# Shaping a nanobody against a DUF2294 family protein

Our target is a DUF2294 family protein from Bacillales, and this sequence may be just one domain of it: MLMKQPLNTIKQEVTRAYNSINQEIFGMGVRSQRIDFVENKIYISAIHKRIPALKILDECDRTLTIQVDKALIEANKRLLREQLELIVGVPIKTILKDYDPQTEYSVTVIIFMENLESNHLQVGTSRNN

Our binder is a 125-residue nanobody, which starts as: QVQLVESGGGSVQAGGSLRLSCAASGYTSDIRTMGWFRQAPGKEREGVAALTVKYDLTYYADSVKGRFTVSLDNAKNTVYLQMNSLKPEDTALYYCAAANGYSLRALLRGDADYWGQGTQVTVSA

Here is the predicted structure of the unmutated complex.
Amino acid sequence: MLMKQPLNTIKQEVTRAYNSINQEIFGMGVRSQRIDFVENKIYISAIHKRIPALKILDECDRTLTIQVDKALIEANKRLLREQLELIVGVPIKTILKDYDPQTEYSVTVIIFMENLESNHLQVGTSRNN
Amino acid sequence: QVQLVESGGGSVQAGGSLRLSCAASGYTSDIRTMGWFRQAPGKEREGVAALTVKYDLTYYADSVKGRFTVSLDNAKNTVYLQMNSLKPEDTALYYCAAANGYSLRALLRGDADYWGQGTQVTVSA
Repeated sequence: MLMKQPLNTIKQEVTRAYNSINQEIFGMGVRSQRIDFVENKIYISAIHKRIPALKILDECDRTLTIQVDKALIEANKRLLREQLELIVGVPIKTILKDYDPQTEYSVTVIIFMENLESNHLQVGTSRNN
Repeated sequence: QVQLVESGGGSVQAGGSLRLSCAASGYTSDIRTMGWFRQAPGKEREGVAALTVKYDLTYYADSVKGRFTVSLDNAKNTVYLQMNSLKPEDTALYYCAAANGYSLRALLRGDADYWGQGTQVTVSA
């Protein structure tokens, strides 16, 4: 039996933080998401709709929307670092993130300085073969 | 069976400095986070500053950023709060808290496993 900081509680906190930050930056919710904890990493894959104004601009000025996408990703990473370090209690080494507007897929990998041990977190269903 | 004992409180004029200490004793090997809370009369207890014991990860409330510094002497299991540029609004009973969990967010919510009795800080205009 997991004691103190059960895995479901930490995973729920990370999920809420991810969703809240996406709502704040993009103004709309995440359609679906998967969050996996593996060793020293959190993998987040998600689907969320392209902001309608940017969708229109993609057709006529993709160079501009690329710059906007990069800036939004950097803002997202900063907010994620602040929240996730508090939730997990381990310093973050780096966050890697990208978004594909054609498929509306987002991938985020948070790499922590140390492995997320069982007394920090437990990987819930990471091995379903 | 962890005991937390605060010291270093007192009275000081605005602009002054104080250093609070919190010594942890007993079965301390499982303490992962430590921090400081304060409660003024008629107000709710609020988290002020906290750190992880193992890592160099700290938190400060917006009201104290740049003025307060939390630090740890791991060999003595003692956490310190250096309070500079004190204001009358900093007047409160200051509590040390510690938790076995790693989450600073959980500690700052008040999900601490151990609490001290508190030390009074009074800042006069």

The site, numbered sequentially along each chain, centers on a helix ending near the target's Leu86 and Ile87, and the following loop, Gly89 to Pro91. The target's Glu13, Glu114 and His120 lie around it. The nanobody approaches with its CDR2 and CDR3 loops.

All structures and binding outcomes here are computational predictions, presumably reasonable guesses but not measured results. All swaps are in the binder, and each candidate faces the reference, our best design so far.

## Candidate 1

We change arginine 32 to tyrosine in CDR1 and asparagine 100 to threonine in CDR3. Arg32 has no lasting contact, and Asn100 grazes the target's Lys4. Binding rises, according to the model.

Tyr32 hydrogen-bonds to the backbone of the target's Gly89, while Thr100 still only grazes. The new bond may explain the gain, though neither swap is tested alone. This becomes the reference.

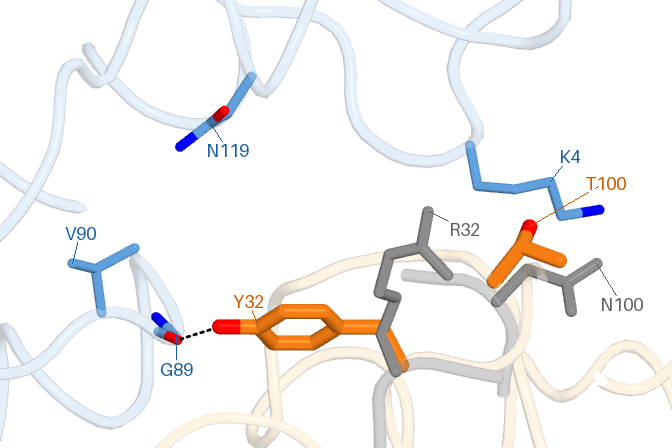
Arginine 32 to tyrosine and asparagine 100 to threonine near the target's Lys4 and Gly89, with old side chains gray, new ones orange and target residues blue. Throughout, dashed lines are the polar contacts of just the one model drawn; the description keeps to bonds found in a majority of the models.

## Candidate 2

Next come tyrosine 102 to glycine and aspartate 111 to glutamate, both in CDR3. Tyr102 rests against the target's Val90, Asn119 and His120; Asp111 makes no regular contact. Put simply, the predicted grip is far weaker.

The model cannot place this binder reliably. Losing a whole aromatic ring seems the likelier cause, and we keep the reference.

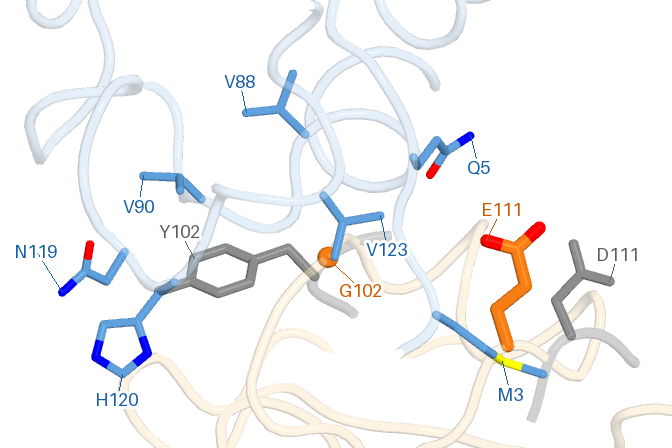
Tyrosine 102 to glycine and aspartate 111 to glutamate, with the target's Val90, Asn119 and His120.

## Candidate 3

Here we take threonine 52 to histidine and arginine 105 to lysine. In CDR2, Thr52 touches the target's Gly89. In CDR3, Arg105 hydrogen-bonds to the target's Gln83, pairs backbones with Leu86 and leans on Ile87. The consequence is that predicted binding holds about level.

Lys105, similarly long and positive, preserves those contacts. His52 gains a bond to the Gly89 backbone as Tyr32 loses its own, perhaps an even trade. The reference stays.

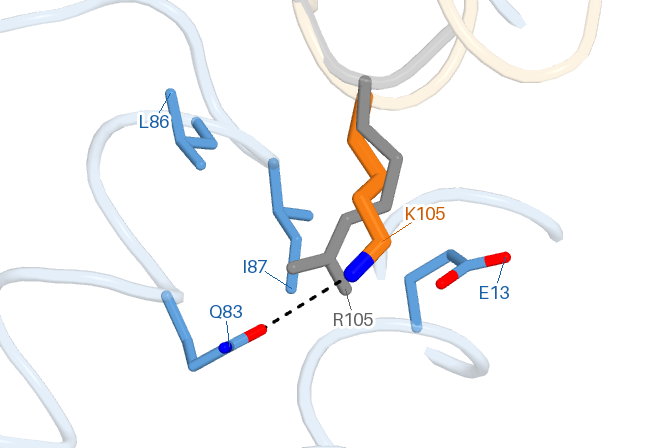
Arginine 105 to lysine beside the target's Gln83, Leu86 and Ile87.

## Candidate 4

In CDR3 we try glycine 101 to tryptophan and alanine 106 to asparagine. The old residues merely brush the target's Lys4 and Gln5, respectively. Modelled binding drops.

Trp101 finds no steady partner, and Asn106 only skims the target's Glu13. The binder's Arg105 gains a salt bridge there, but Tyr102 loses the target's Asn119. The added bulk apparently buys little, and both swaps are dropped.

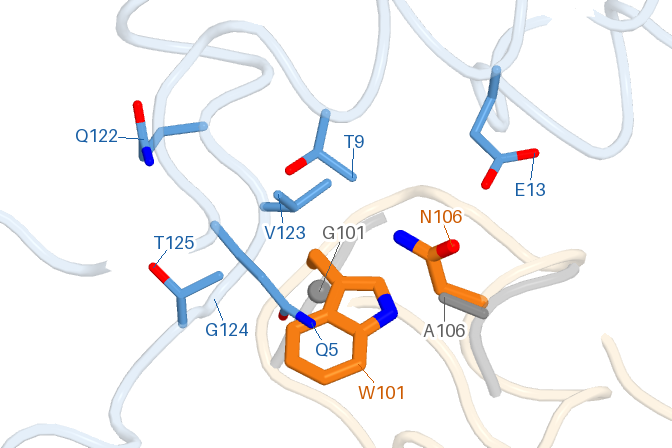
Glycine 101 to tryptophan and alanine 106 to asparagine near the target's Gln5, Glu13 and Gln122.

## Candidate 5

Now it's tyrosine 102 to threonine, serine 103 to asparagine and alanine 106 to asparagine. We know the contacts of Tyr102 and Ala106; Ser103 hydrogen-bonds to the backbone of the target's Leu86 and Ile87. In short, this binder is expected to stick much less tightly.

No dependable pose emerges. Threonine probably cannot cover the ring's surface, and asparagine may be too long for serine's bonds. We keep none of these.

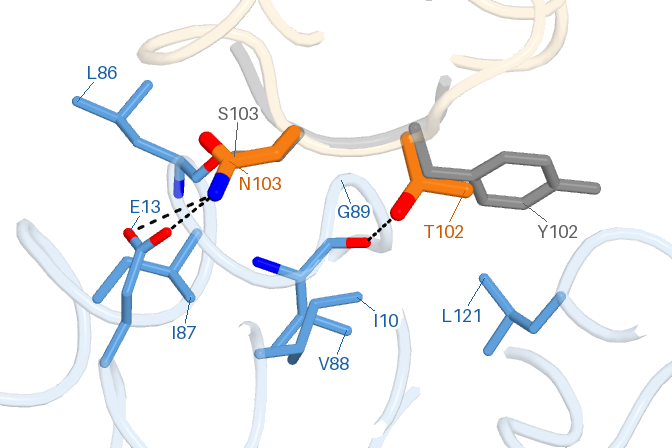
Tyrosine 102 to threonine and serine 103 to asparagine by the target's Leu86, Ile87 and Val88.

## Candidate 6

Consider threonine 52 to asparagine with alanine 106 to glycine. Thr52 sits against the target's Gly89, and Ala106 lightly meets Gln5. For this pair, computed binding worsens sharply.

Asn52 hardly reaches Gly89, and Gly106 holds nothing. The binder also loses Tyr32's bond to Gly89 and Tyr102's contact with Asn119. Unlike in candidate 3, nothing replaces that bond, which may contribute. The reference stands.

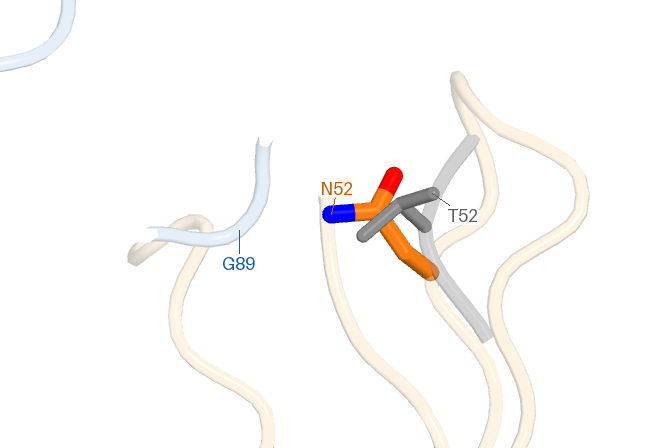
Threonine 52 to asparagine next to the target's Gly89.

## Candidate 7

We change tyrosine 32 to arginine, tyrosine 55 to arginine and serine 103 to leucine. Tyr32 and Ser103 bond to the target's backbone. Tyr55, in CDR2, lies against the target's Pro91, Met113 and Glu114, hydrogen-bonding to the last. Binding falls steeply in the model.

The pose becomes uncertain. Three hydrogen-bonding hydroxyls go at once, so we cannot single one out. All three swaps are discarded.

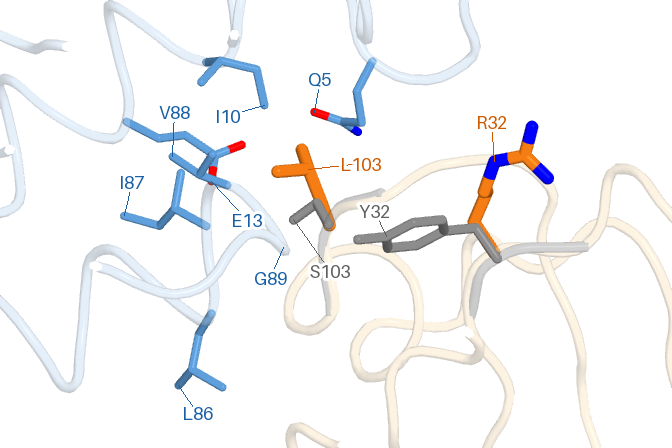
Serine 103 to leucine and tyrosine 32 to arginine, laid onto the earlier design's pose, near the target's Leu86, Ile87 and Gly89.

## Candidate 8

This one combines tyrosine 55 to phenylalanine, tyrosine 59 to arginine, tyrosine 102 to leucine and arginine 109 to lysine. Tyr55 and Tyr102 hold the contacts we've seen. CDR2's Tyr59 touches the target's Leu86, and CDR3's Arg109 forms a salt bridge with Glu13. Simply put, the expected hold is far looser.

There is no trustworthy pose to inspect. Losing two rings and Tyr55's hydroxyl plausibly outweighs keeping the charge at 109. The reference is unchanged.

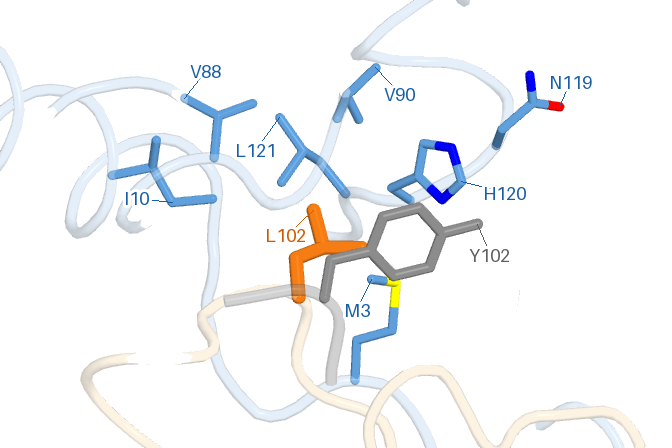
Tyrosine 102 to leucine among the target's Val90, Asn119 and His120.

## Candidate 9

Within CDR2, we take lysine 54 to glutamate and tyrosine 55 to phenylalanine. Both old residues engage the target's Glu114, by a salt bridge and a hydrogen bond. What follows is much worse predicted binding.

The binder shifts, Glu54 has no stable contact, and Phe55 keeps only the target's Pro91. Glutamate likely repels Glu114, and phenylalanine has no hydroxyl to offer it. We leave both behind.

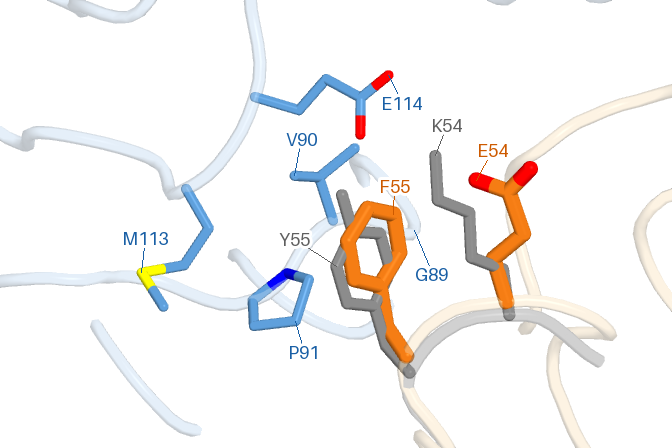
Lysine 54 to glutamate and tyrosine 55 to phenylalanine near the target's Pro91 and Glu114.

## Candidate 10

We try serine 103 to threonine and leucine 104 to glutamate. Ser103 bonds to the end of the target's helix, while Leu104 touches the target's Leu86 and pairs backbones with it. The model has binding dropping heavily.

It finds no convincing placement. Threonine's extra methyl may crowd the helix, or a charge may sit badly beside leucine. Neither is kept.

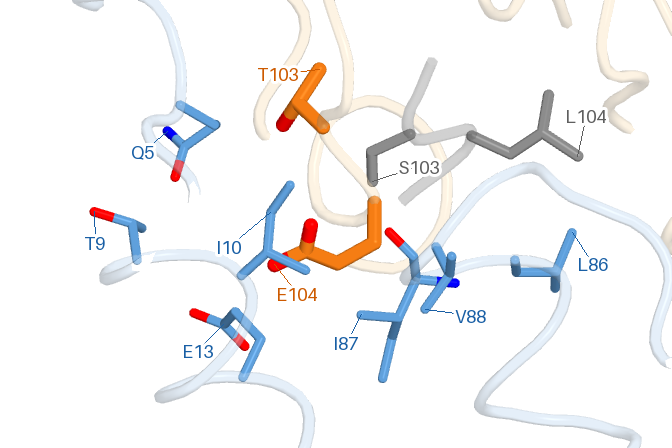
Serine 103 to threonine and leucine 104 to glutamate at the target's Leu86 and Ile87.

## Candidate 11

Here are tyrosine 32 to glutamate, leucine 57 to valine, leucine 104 to phenylalanine and arginine 109 to serine. CDR2's Leu57 spans the target's Glu85, Gly89, Val90 and Pro91; the other three hold Gly89, Leu86 and Glu13, respectively. Plainly, this binder is predicted to cling far less well.

With all three loops altered and no reliable pose, the cause stays unresolved. We retain the reference.

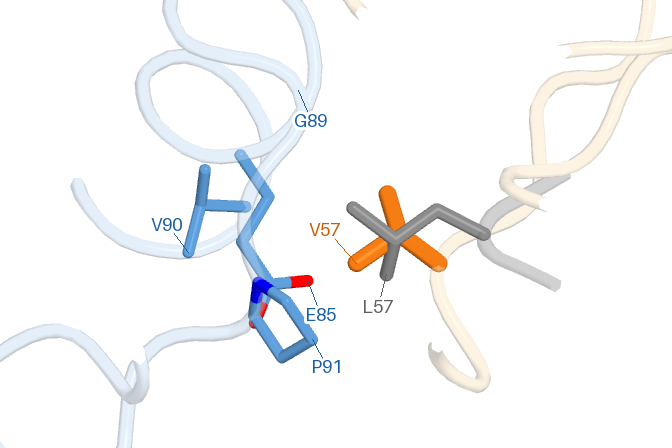
Leucine 57 to valine facing the target's Glu85, Gly89, Val90 and Pro91.

## Candidate 12

Next are methionine 34 to leucine, threonine 52 to histidine, glycine 101 to leucine and arginine 105 to valine. CDR1's Met34 has no steady contact. Thr52 touches the target's Gly89, Gly101 grazes Lys4, and Arg105 engages Gln83, Leu86 and Ile87. The effect of this set is that computed binding improves.

The pose shifts, with Leu34 still out of contact. His52 takes over the Gly89 bond from Tyr32, and Leu101 reaches the target's Gln122 and Val123. Val105 gives up Gln83 but keeps the backbone pairing and nestles against Leu86 and Ile87. A better nonpolar fit may explain the gain, though no swap is isolated. This is our new reference.

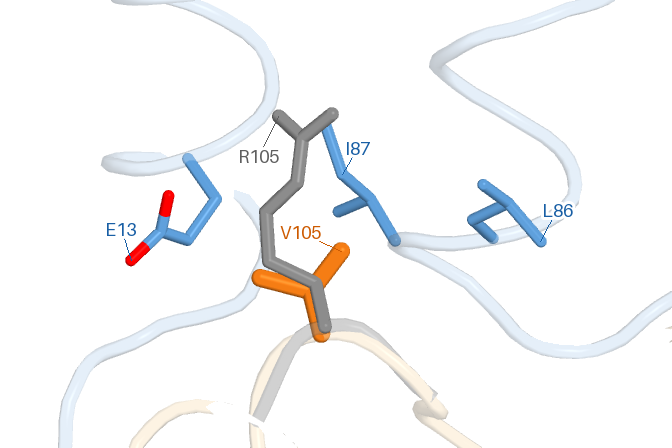
Arginine 105 to valine, with the old binder laid onto the new pose, by the target's Glu13, Leu86 and Ile87.

## Candidate 13

We change threonine 58 to isoleucine, tyrosine 102 to tryptophan and leucine 104 to valine. CDR2's Thr58 brushes the target's Leu86, and Leu104 pairs backbones with it. Tyr102 now touches the target's Gly89, Val90, Glu114, His120 and Leu121, with hydrogen bonds to His120. Binding declines, the model says.

Ile58 still only brushes, and Val104 keeps the pairing while touching Leu86. Trp102 loses Leu121 and the bonds to His120, suggesting that the larger ring fits less well. The reference remains.

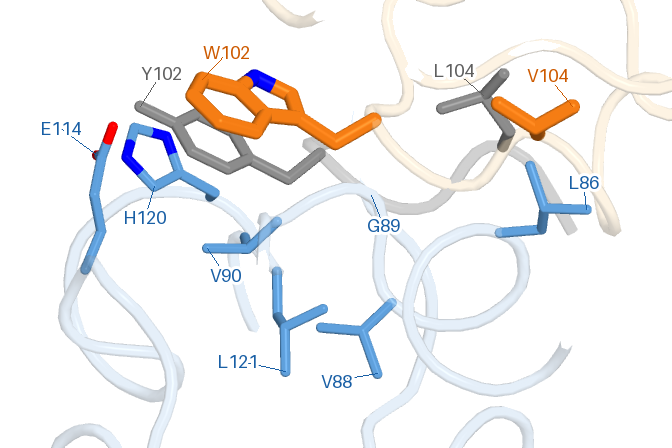
Tyrosine 102 to tryptophan and leucine 104 to valine, with the target's Leu86, His120 and Leu121.

## Candidate 14

Now take threonine 58 to isoleucine, alanine 99 to serine and arginine 109 to asparagine. Thr58 skims the target's Leu86, CDR3's Ala99 has no lasting contact, and Arg109 forms its salt bridge with Glu13. In a word, the predicted grip tightens.

Ile58 and Ser99 add no contacts. Asn109 hydrogen-bonds to Glu13, which the binder's Val105 now touches too, while Leu101 loses the target's Val123. The shorter side chain may let CDR3 settle closer, but the contacts don't clearly explain the gain. All three swaps enter the reference.

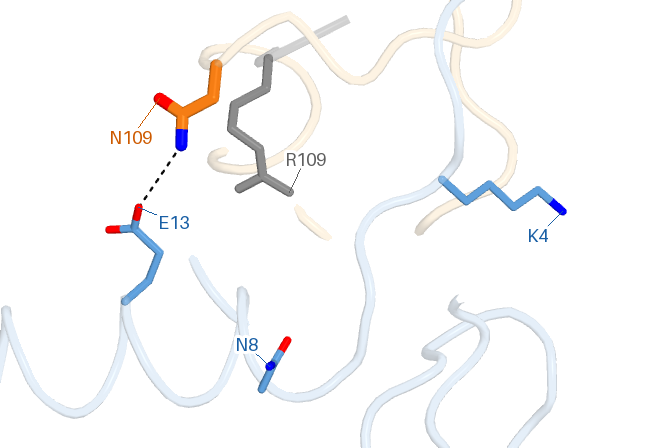
Arginine 109 to asparagine near the target's Lys4, Asn8 and Glu13.

## Candidate 15

We combine tyrosine 32 to arginine, histidine 52 to asparagine and tyrosine 102 to valine. Tyr32 now rests on the target's His120, and His52 touches and bonds to Gly89. Tyr102 covers its broad patch, hydrogen-bonding to Glu114 and the His120 backbone. The result is far worse modelled binding.

Arg32 loses contact, Asn52 keeps only the bond, and Val102 just grazes the target's Val88, Gly89 and His120. Removing three rings probably strips away too much surface. We keep the reference.

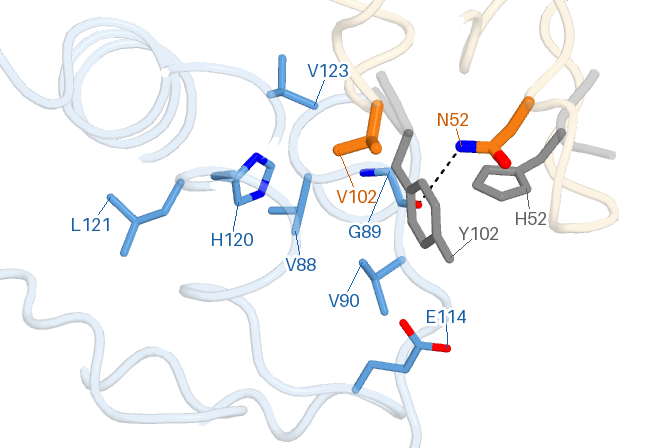
Tyrosine 102 to valine and histidine 52 to asparagine near the target's Gly89, Val90 and His120.

## What this target wants from a binder

Our best design is candidate 14, carrying the swaps from candidates 1, 12 and 14. It has a confidently modelled interface and far better predicted binding than the start: QVQLVESGGGSVQAGGSLRLSCAASGYTSDIYTLGWFRQAPGKEREGVAALHVKYDLIYYADSVKGRFTVSLDNAKNTVYLQMNSLKPEDTALYYCAASTLYSLVALLNGDADYWGQGTQVTVSA

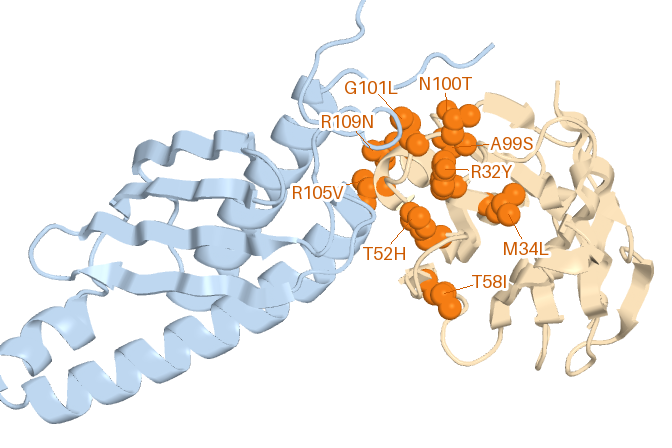
The whole final complex, with the target pale blue, the binder pale orange and side chains that differ from the start as orange spheres.

The predictions favor tyrosine at binder position 102, spanning the target's Val90, Glu114 and His120. Every candidate replacing it fares worse, though always alongside other swaps. At the target's Leu86 and Ile87, they favor a small hydrogen-bond donor, Ser103, followed by nonpolar Leu104 and Val105, whose backbones pair with the target.

In CDR2, they favor positive Lys54 and the hydroxyl of Tyr55 facing the target's Glu114, with His52 bonding to Gly89 and Leu57 lying alongside. At the edges, the binder's Tyr32 meets His120 and Leu101 meets Gln122, while neutral Asn109 is enough for Glu13.

What they discourage is removing the interface rings, enlarging Ser103, or putting negative charge opposite the target's Glu114 or beside its Leu86.